The target is citrate lyase holo-[acyl-carrier protein] synthase from Prevotella, possibly a single domain of it: MVTLNELLASRDARHAMQQQLLADHSGKTLVCLTVVVPGSVKRNRQSLVVAHAAVDAMRDAFNPEEGCLIERDLQTGYEAYLITPMPLLDAKLTATRIEDTHPLGRLFDIDIIDENGVPVSRDRVGGQPRRCLVCDHEARFCMRKRWHTQDEIWAKINQMVADYEQDHP

The starting binder is a nanobody of 118 residues: EVQLVESGGGLVQAGGSLRLSCAASGSISDFIVMRWYRQAPGKQRELVASITFLGYTNYVDSVKGRFTISRDNAENTLYLQMNSLKPEDTAVYYCWDRELGPGYPSYWGQGTQVTVSS

This is the structural model for those sequences.
Amino acid sequence: MVTLNELLASRDARHAMQQQLLADHSGKTLVCLTVVVPGSVKRNRQSLVVAHAAVDAMRDAFNPEEGCLIERDLQTGYEAYLITPMPLLDAKLTATRIEDTHPLGRLFDIDIIDENGVPVSRDRVGGQPRRCLVCDHEARFCMRKRWHTQDEIWAKINQMVADYEQDHP
Amino acid sequence: EVQLVESGGGLVQAGGSLRLSCAASGSISDFIVMRWYRQAPGKQRELVASITFLGYTNYVDSVKGRFTISRDNAENTLYLQMNSLKPEDTAVYYCWDRELGPGYPSYWGQGTQVTVSS
């Protein structure tokens, strides 16, 4: 179980890491991964399967040079940071395609960070809003309205991971 | 499920050229990255070249400037143009997509043999 204070500290640390990487890699694009899971359990077997699948997909699509992919396996959630020479909007197109087509992609949160430290929105590349794991509504509405319990969301995540592992033993 | 079938290999003298094709049975427009691999006798399969759906390419150092990967989404085909061939390019060549995942070679069919004579 992860406390609120630990989660807030992890957000500050991620922001600091993003700012450092942007400063160290001027003219390149920053790609950041977190895993979408509900509640205070941010690290378990299923979330690690999701994180490793996401990192594999990112490594394949962006082909980072040695030392340009940083992974952190934290109790507050898996984090990955990738530096690419790919232009900002092409990187966003690539990230969105991963999220939309990978069997676990709805559980990936792959942010493209611009030179001002701001995540690029999906609408800048013609992308549609992310959908809820459980129903057809936009994910942000389901989360704001709390239409699904954490148990319902975890049941869906567990099914997606089981299906993925059957196809990728 | 998309099937990938390699062709275009053969015997060629050093300095010659070949063009390999990889025909897909379905649409390749959803594939984020497609690749050519090769395996020489007694060696591990190695990546040769890759191309993303946006056209970004990558090559192993030993083939840079000699090989060109390309894709034709309308024809559902991946190509590898091989110029200035060397005897060390002799191998079975395989195409592959990300959907199958690394280390899951159930799609690794017969490939297409390239033999470069000195």

Numbering runs sequentially along each chain, not by an antibody scheme. Every structure and binding outcome here is computed rather than measured.

The site is largely helical. In the binder's first recognition loop, CDR1, Ile32 lies against target Ala61, Arg97 and Ile98. From CDR2, Phe53, Leu54 and Tyr56 cover a patch running from target Met86 to Arg97. Binder Val33, Arg35 and Arg98 gather around target Asp60, while Tyr104 of CDR3 reaches His168 and Pro169 at the target's C terminus.

The first variant changes leucine 54 to histidine and tyrosine 104 to leucine. Against the starting design, the predicted outcome is a large loss. Leu54 had rested on target Asp90 and Leu93, and Tyr104 had hydrogen-bonded to the backbone of target His168. The variant cannot be placed reliably on the target, and either substitution could be responsible.

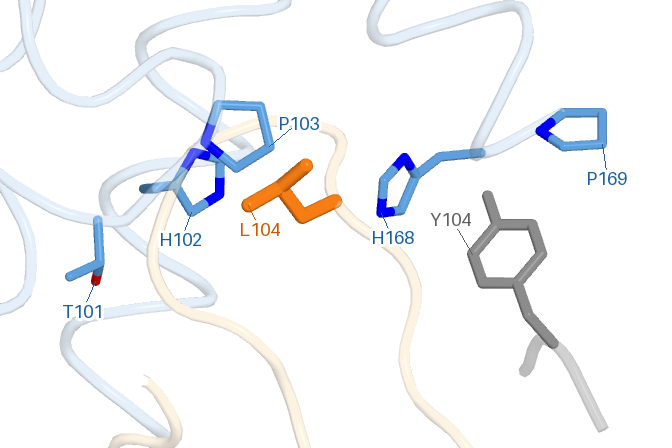
Tyrosine 104 to leucine is laid onto the earlier pose near target His168 and Pro169, with the old side chain gray, the new one orange and target residues blue. Here and below, any dashes link polar atoms that lie close in one sampled model; the text counts only contacts that most of the models share.

Changing valine 33 to alanine, in CDR1, enhances predicted affinity. Valine had pressed against target Asp60, which alanine only grazes. Binder Tyr104 gains a hydrogen bond to that aspartate, while binder Ser29 loses its backbone bond to target Arg97. Trimming a nonpolar group beside a carboxylate may leave room for a polar partner. This variant becomes the running best.

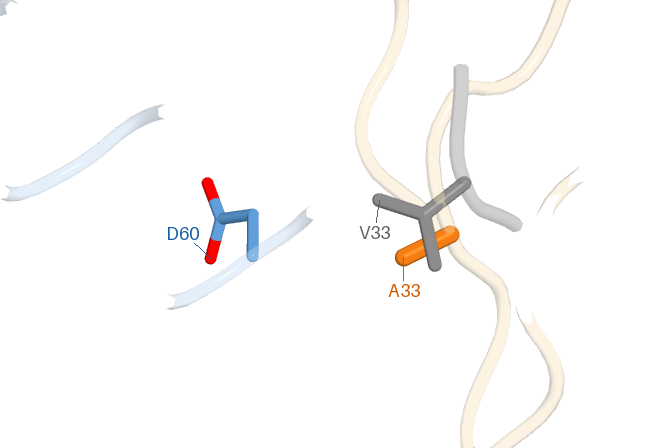
Valine 33 to alanine is shown beside target Asp60.

Tyrosine 104 to phenylalanine is computed to be unfavorable. In the running best, the tyrosine lies against target Ala57, His102 and Pro103, with hydrogen bonds to Asp60 and, through backbone, His168. Phenylalanine keeps only the Ala57 and His102 contacts. Because the side chains differ by just a hydroxyl, that group probably helps seat the ring. Tyrosine stays.

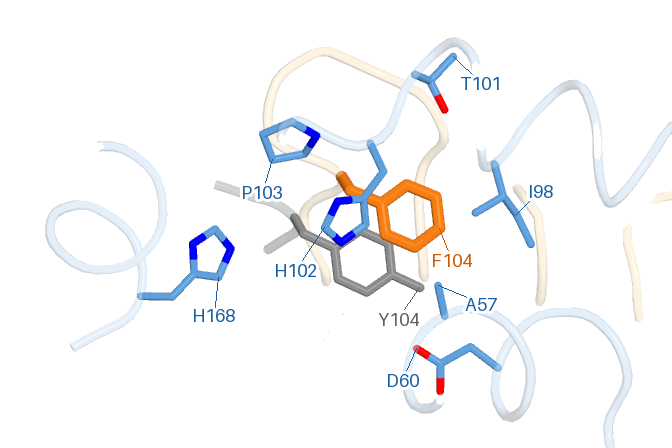
Tyrosine 104 to phenylalanine is shown among target Ala57, Asp60, His102, Pro103 and His168.

Next come glycine 103 to histidine and tyrosine 104 to threonine, and the result is modelled as a looser binder than the running best. Gly103 had made a backbone hydrogen bond to target His168, but neither new residue holds a lasting contact. The binder shifts, and its Leu100 leaves target Arg97 and Thr101. Threonine may be too short to replace the ring, or the loop may need glycine's flexibility. Neither substitution is kept.

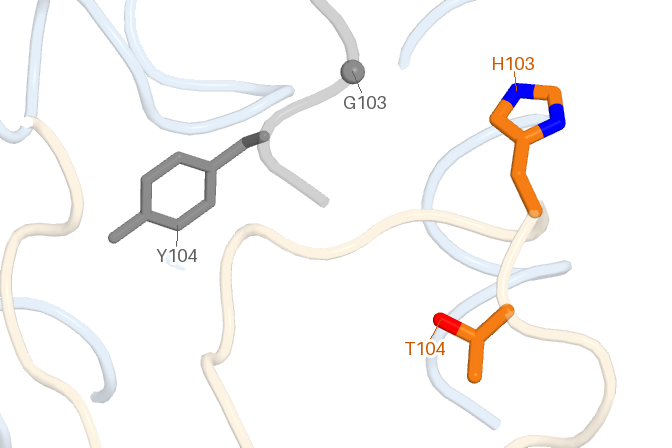
Glycine 103 to histidine and tyrosine 104 to threonine are shown with the old binder laid onto the new pose.

With leucine 100 to glycine and proline 105 to histidine, both in CDR3, the predicted interface is better than that of the running best. Glycine gives up leucine's packing on target Arg97, Thr101 and His102, merely brushing Thr101. Where proline had no stable partner, however, His105 hydrogen-bonds to target Asp167 and lies against it and His168. Binder Asp30 gains a backbone bond to target Arg97, and binder Tyr104 trades its bond to target Asp60 for contact with Thr101, so that bond is evidently dispensable here. The histidine is a plausible source of the gain, but a more flexible loop may also contribute. Both substitutions are carried forward.

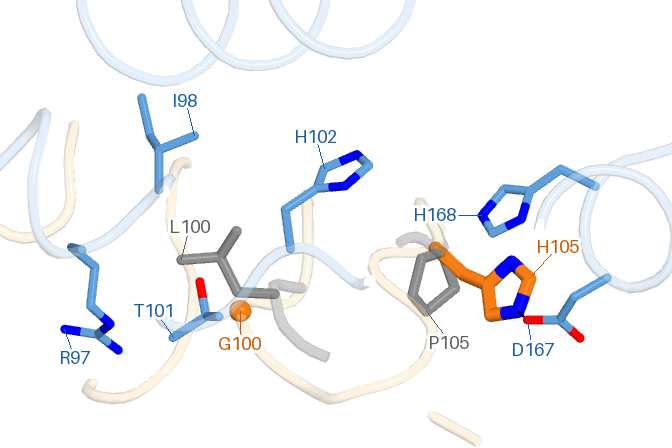
Leucine 100 to glycine and proline 105 to histidine are shown with target Arg97, Thr101, Asp167 and His168.

For phenylalanine 53 to glutamine with tyrosine 56 to isoleucine, the expected outcome is a large loss relative to the running best. Phe53 had packed against target Thr94 and Arg97, whereas glutamine offers a hydrogen bond to Arg97. Tyr56 had covered target Met86, Pro87 and Asp90, hydrogen-bonding to the last, whereas isoleucine reaches only Met86. A new hydrogen bond and some added packing elsewhere apparently cannot replace two broad rings, and the pair is dropped.

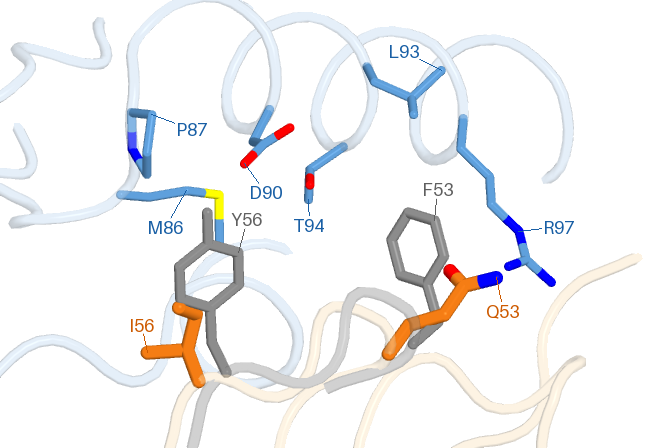
Phenylalanine 53 to glutamine and tyrosine 56 to isoleucine are shown with target Met86, Pro87, Asp90, Thr94 and Arg97.

Changing phenylalanine 53 to leucine and histidine 105 to arginine reduces predicted affinity. Leucine retains target Arg97 but loses Thr94. Arginine forms a salt bridge to target Asp167 but lacks histidine's packing there and on His168. Binder Asp30 also gains a salt bridge, to target Arg97, while binder Arg35 and Arg98 lose contacts at target Arg59 and Asp60. Surface charge pairs compete with water and may repay less than the lost packing. The running best stands.

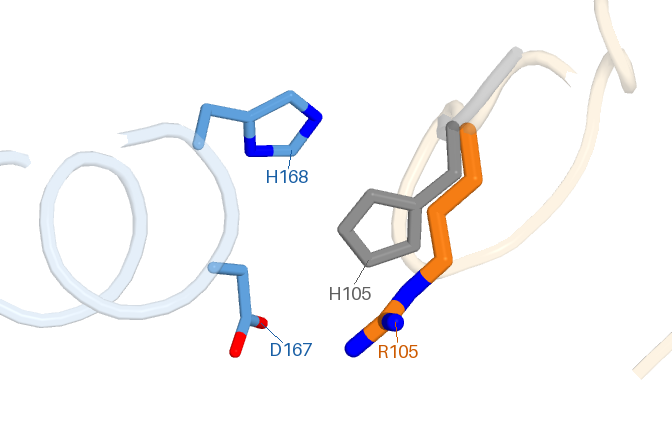
Histidine 105 to arginine is shown beside target Asp167 and His168.

Isoleucine 32 to aspartate with tyrosine 104 to serine is computed to be strongly unfavorable. Ile32 had contacted target Ala61, and Tyr104 had spanned target Ala57 and Thr101 through Pro103. No dependable pose emerges. Both substitutions put small polar groups where larger side chains had packed, which probably explains the loss, and neither is retained.

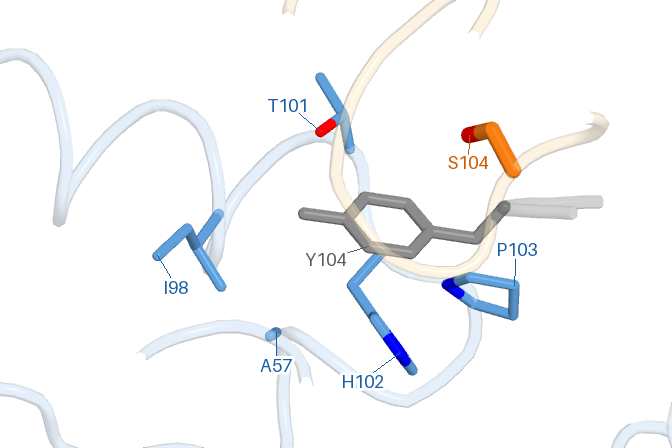
Tyrosine 104 to serine is shown with target Ala57, Ile98, Thr101, His102 and Pro103.

The next variant combines phenylalanine 53 to tryptophan with tyrosine 104 to lysine, and it is predicted to bind far more loosely than the running best. Tryptophan keeps the old contacts, adds target Leu93 and hydrogen-bonds to Thr94. Lysine leaves the tyrosine's patch and only skims target His168, while binder His105 loses its packing on target Asp167 and bonds to its backbone instead. The damage seems to lie in CDR3, though tryptophan is not tested alone. Both are set aside.

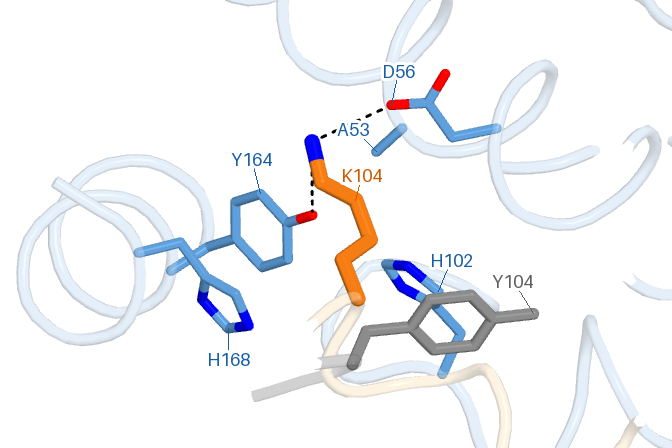
Tyrosine 104 to lysine is shown near target Asp56, His102 and His168, with the old binder laid onto the new pose.

With tyrosine 56 to phenylalanine and glycine 101 to leucine, the modelled interface improves on the running best. Phe56 gives up target Asp90, hydrogen bond included, and lies along Pro85, Met86 and Pro87, a nonpolar stretch suited to a plain ring. In CDR3, Leu101 packs against target Thr101, which glycine had scarcely reached. Binder Phe31 and Ile32 gain contacts with target Arg97, and binder Asn58 hydrogen-bonds to target Asn63, although binder Arg35 loses its salt bridge to target Asp60. Better packing at either substituted position could explain the gain. Both substitutions join the running best.

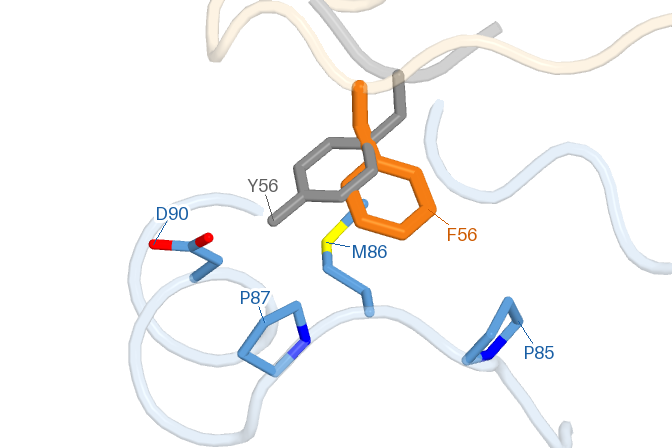
Tyrosine 56 to phenylalanine is shown with target Pro85, Met86, Pro87 and Asp90.

For serine 29 to glutamate with phenylalanine 31 to isoleucine, both in CDR1, the predicted outcome is a loss. Glu29 makes a backbone hydrogen bond to target Arg97, which serine had hardly touched. Ile31 preserves the backbone bond that phenylalanine made to the same arginine, but binder Asp30 loses its own. This nearly even exchange does not explain the result. The pair is not kept.

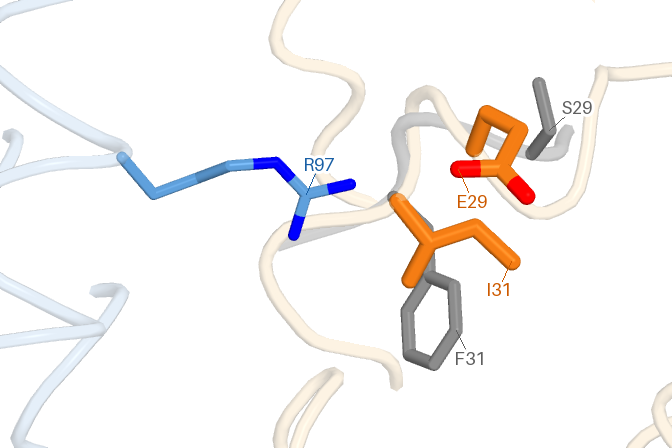
Serine 29 to glutamate and phenylalanine 31 to isoleucine are shown beside target Arg97.

Changing threonine 52 to leucine and phenylalanine 53 to isoleucine sharply reduces expected affinity. Thr52 had sat at the fringe of target Ala61 and Met86, with Phe53 against target Thr94 and Arg97. The variant has no trustworthy pose and is discarded. Leucine may crowd CDR2, or branched isoleucine may be a poor substitute for a flat ring against arginine.

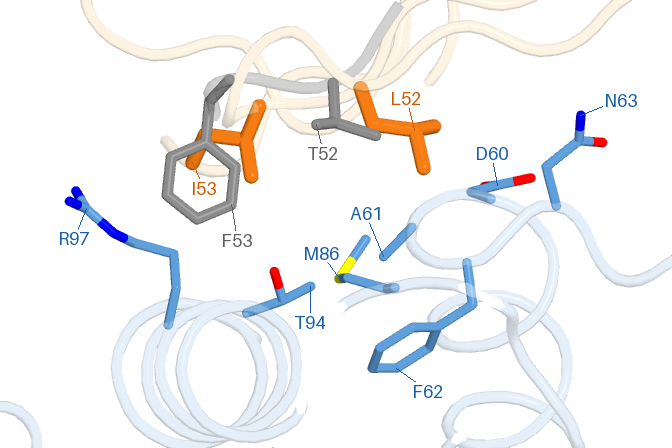
Threonine 52 to leucine and phenylalanine 53 to isoleucine are shown with target Ala61, Met86, Thr94 and Arg97.

Serine 50 to arginine is predicted to be strongly unfavorable. The serine, at the base of CDR2, makes only glancing contact with target Asn63, and with arginine the binder finds no convincing placement. Although target Asp60 is nearby, there may be too little room for a long, charged side chain. Serine stays.

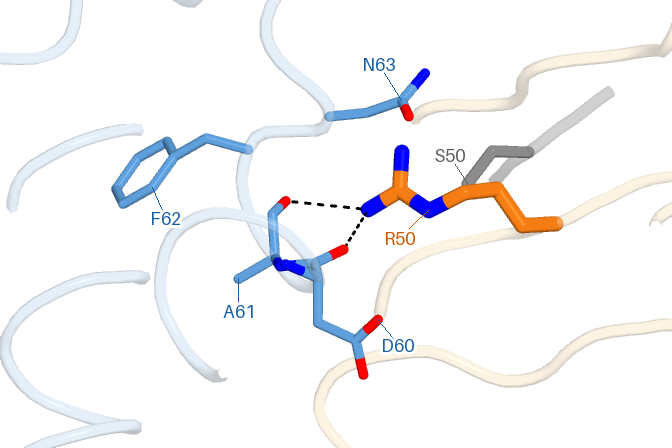
Serine 50 to arginine is shown with target Asp60, Ala61, Phe62 and Asn63.

Aspartate 30 to phenylalanine and tryptophan 96 to lysine are evaluated together, giving a far looser predicted binder than the running best. Asp30 had made a backbone bond to target Arg97, and Trp96, at the start of CDR3, had packed against target Asp60. Lysine could in principle pair with that aspartate, but no reliable pose supports this. Either substitution may disturb the shape of its loop, and both are dropped.

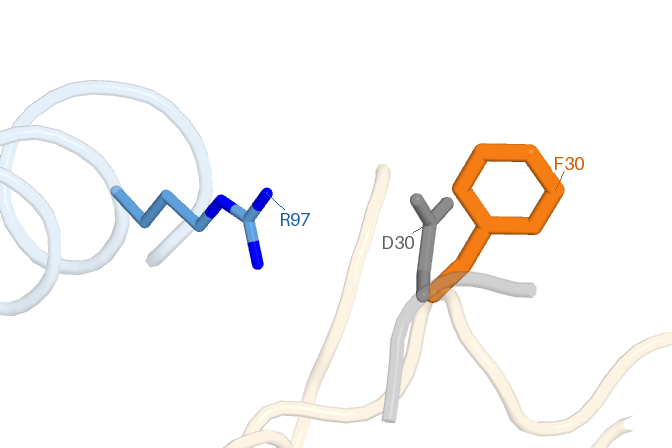
Aspartate 30 to phenylalanine is shown beside target Arg97.

With tryptophan 96 to methionine and tyrosine 104 to proline, the computed interface is far worse than that of the running best. The rings that had met target Asp60 and the patch of Ala57, His102 and Pro103 are both gone, and the binder's position becomes uncertain. Proline also restricts the backbone, which may compound the lost packing. Neither is adopted.

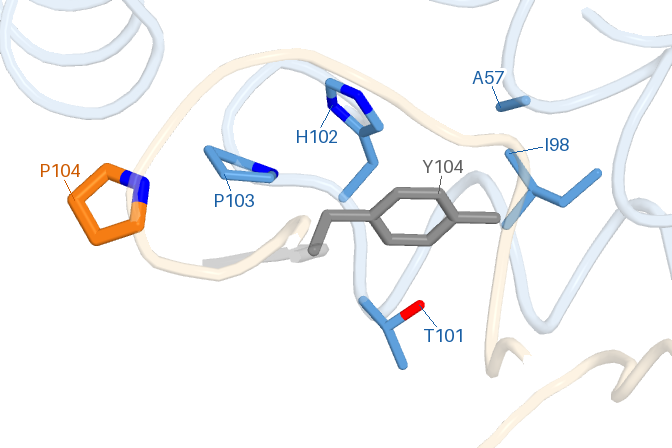
Tyrosine 104 to proline is laid onto the earlier pose near target Ala57, His102 and Pro103.

The best design overall carries valine 33 to alanine, tyrosine 56 to phenylalanine, leucine 100 to glycine, glycine 101 to leucine and proline 105 to histidine. It is predicted to bind far better than the start, with a confidently modelled interface.

Its sequence is: EVQLVESGGGLVQAGGSLRLSCAASGSISDFIAMRWYRQAPGKQRELVASITFLGFTNYVDSVKGRFTISRDNAENTLYLQMNSLKPEDTAVYYCWDREGLPGYHSYWGQGTQVTVSS

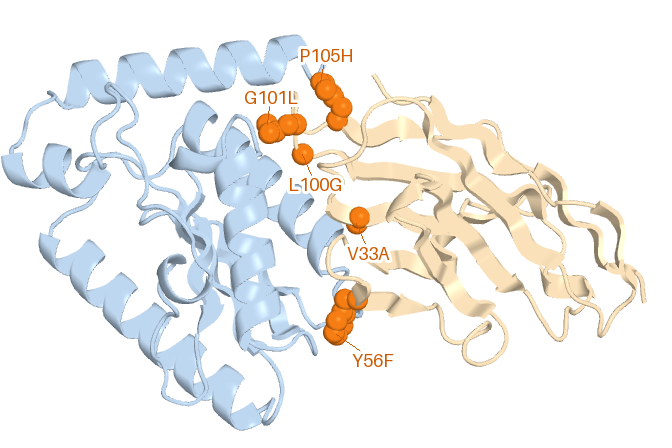
The whole final complex is shown with the target pale blue, the binder pale orange and the side chains that differ from the start as orange spheres.

The predictions favor a binder that lays aromatic rings across this target: Phe53 against target Thr94 and Arg97, Phe56 along target Pro85 through Pro87, and Tyr104 on target Ala57, His102 and Pro103. Every variant replacing binder residue 53 or 104 fares worse, though only phenylalanine at 104 is tested alone. Around target Asp60, they favor a small side chain at binder position 33, with Arg35, Trp96 and the salt-bridging Arg98 left in place. Binder Ile32 and Leu54 supply nonpolar packing, and the CDR1 backbone holds target Arg97. In CDR3, the favored arrangement is glycine at 100, leucine at 101 against target Thr101 and histidine at 105 against target Asp167 and His168, each supported only as part of a pair.

The same predictions argue against arginine at binder position 50 and against trading interface rings for small, aliphatic or charged side chains. On this surface, an added hydrogen bond or salt bridge is not expected to compensate reliably for lost packing.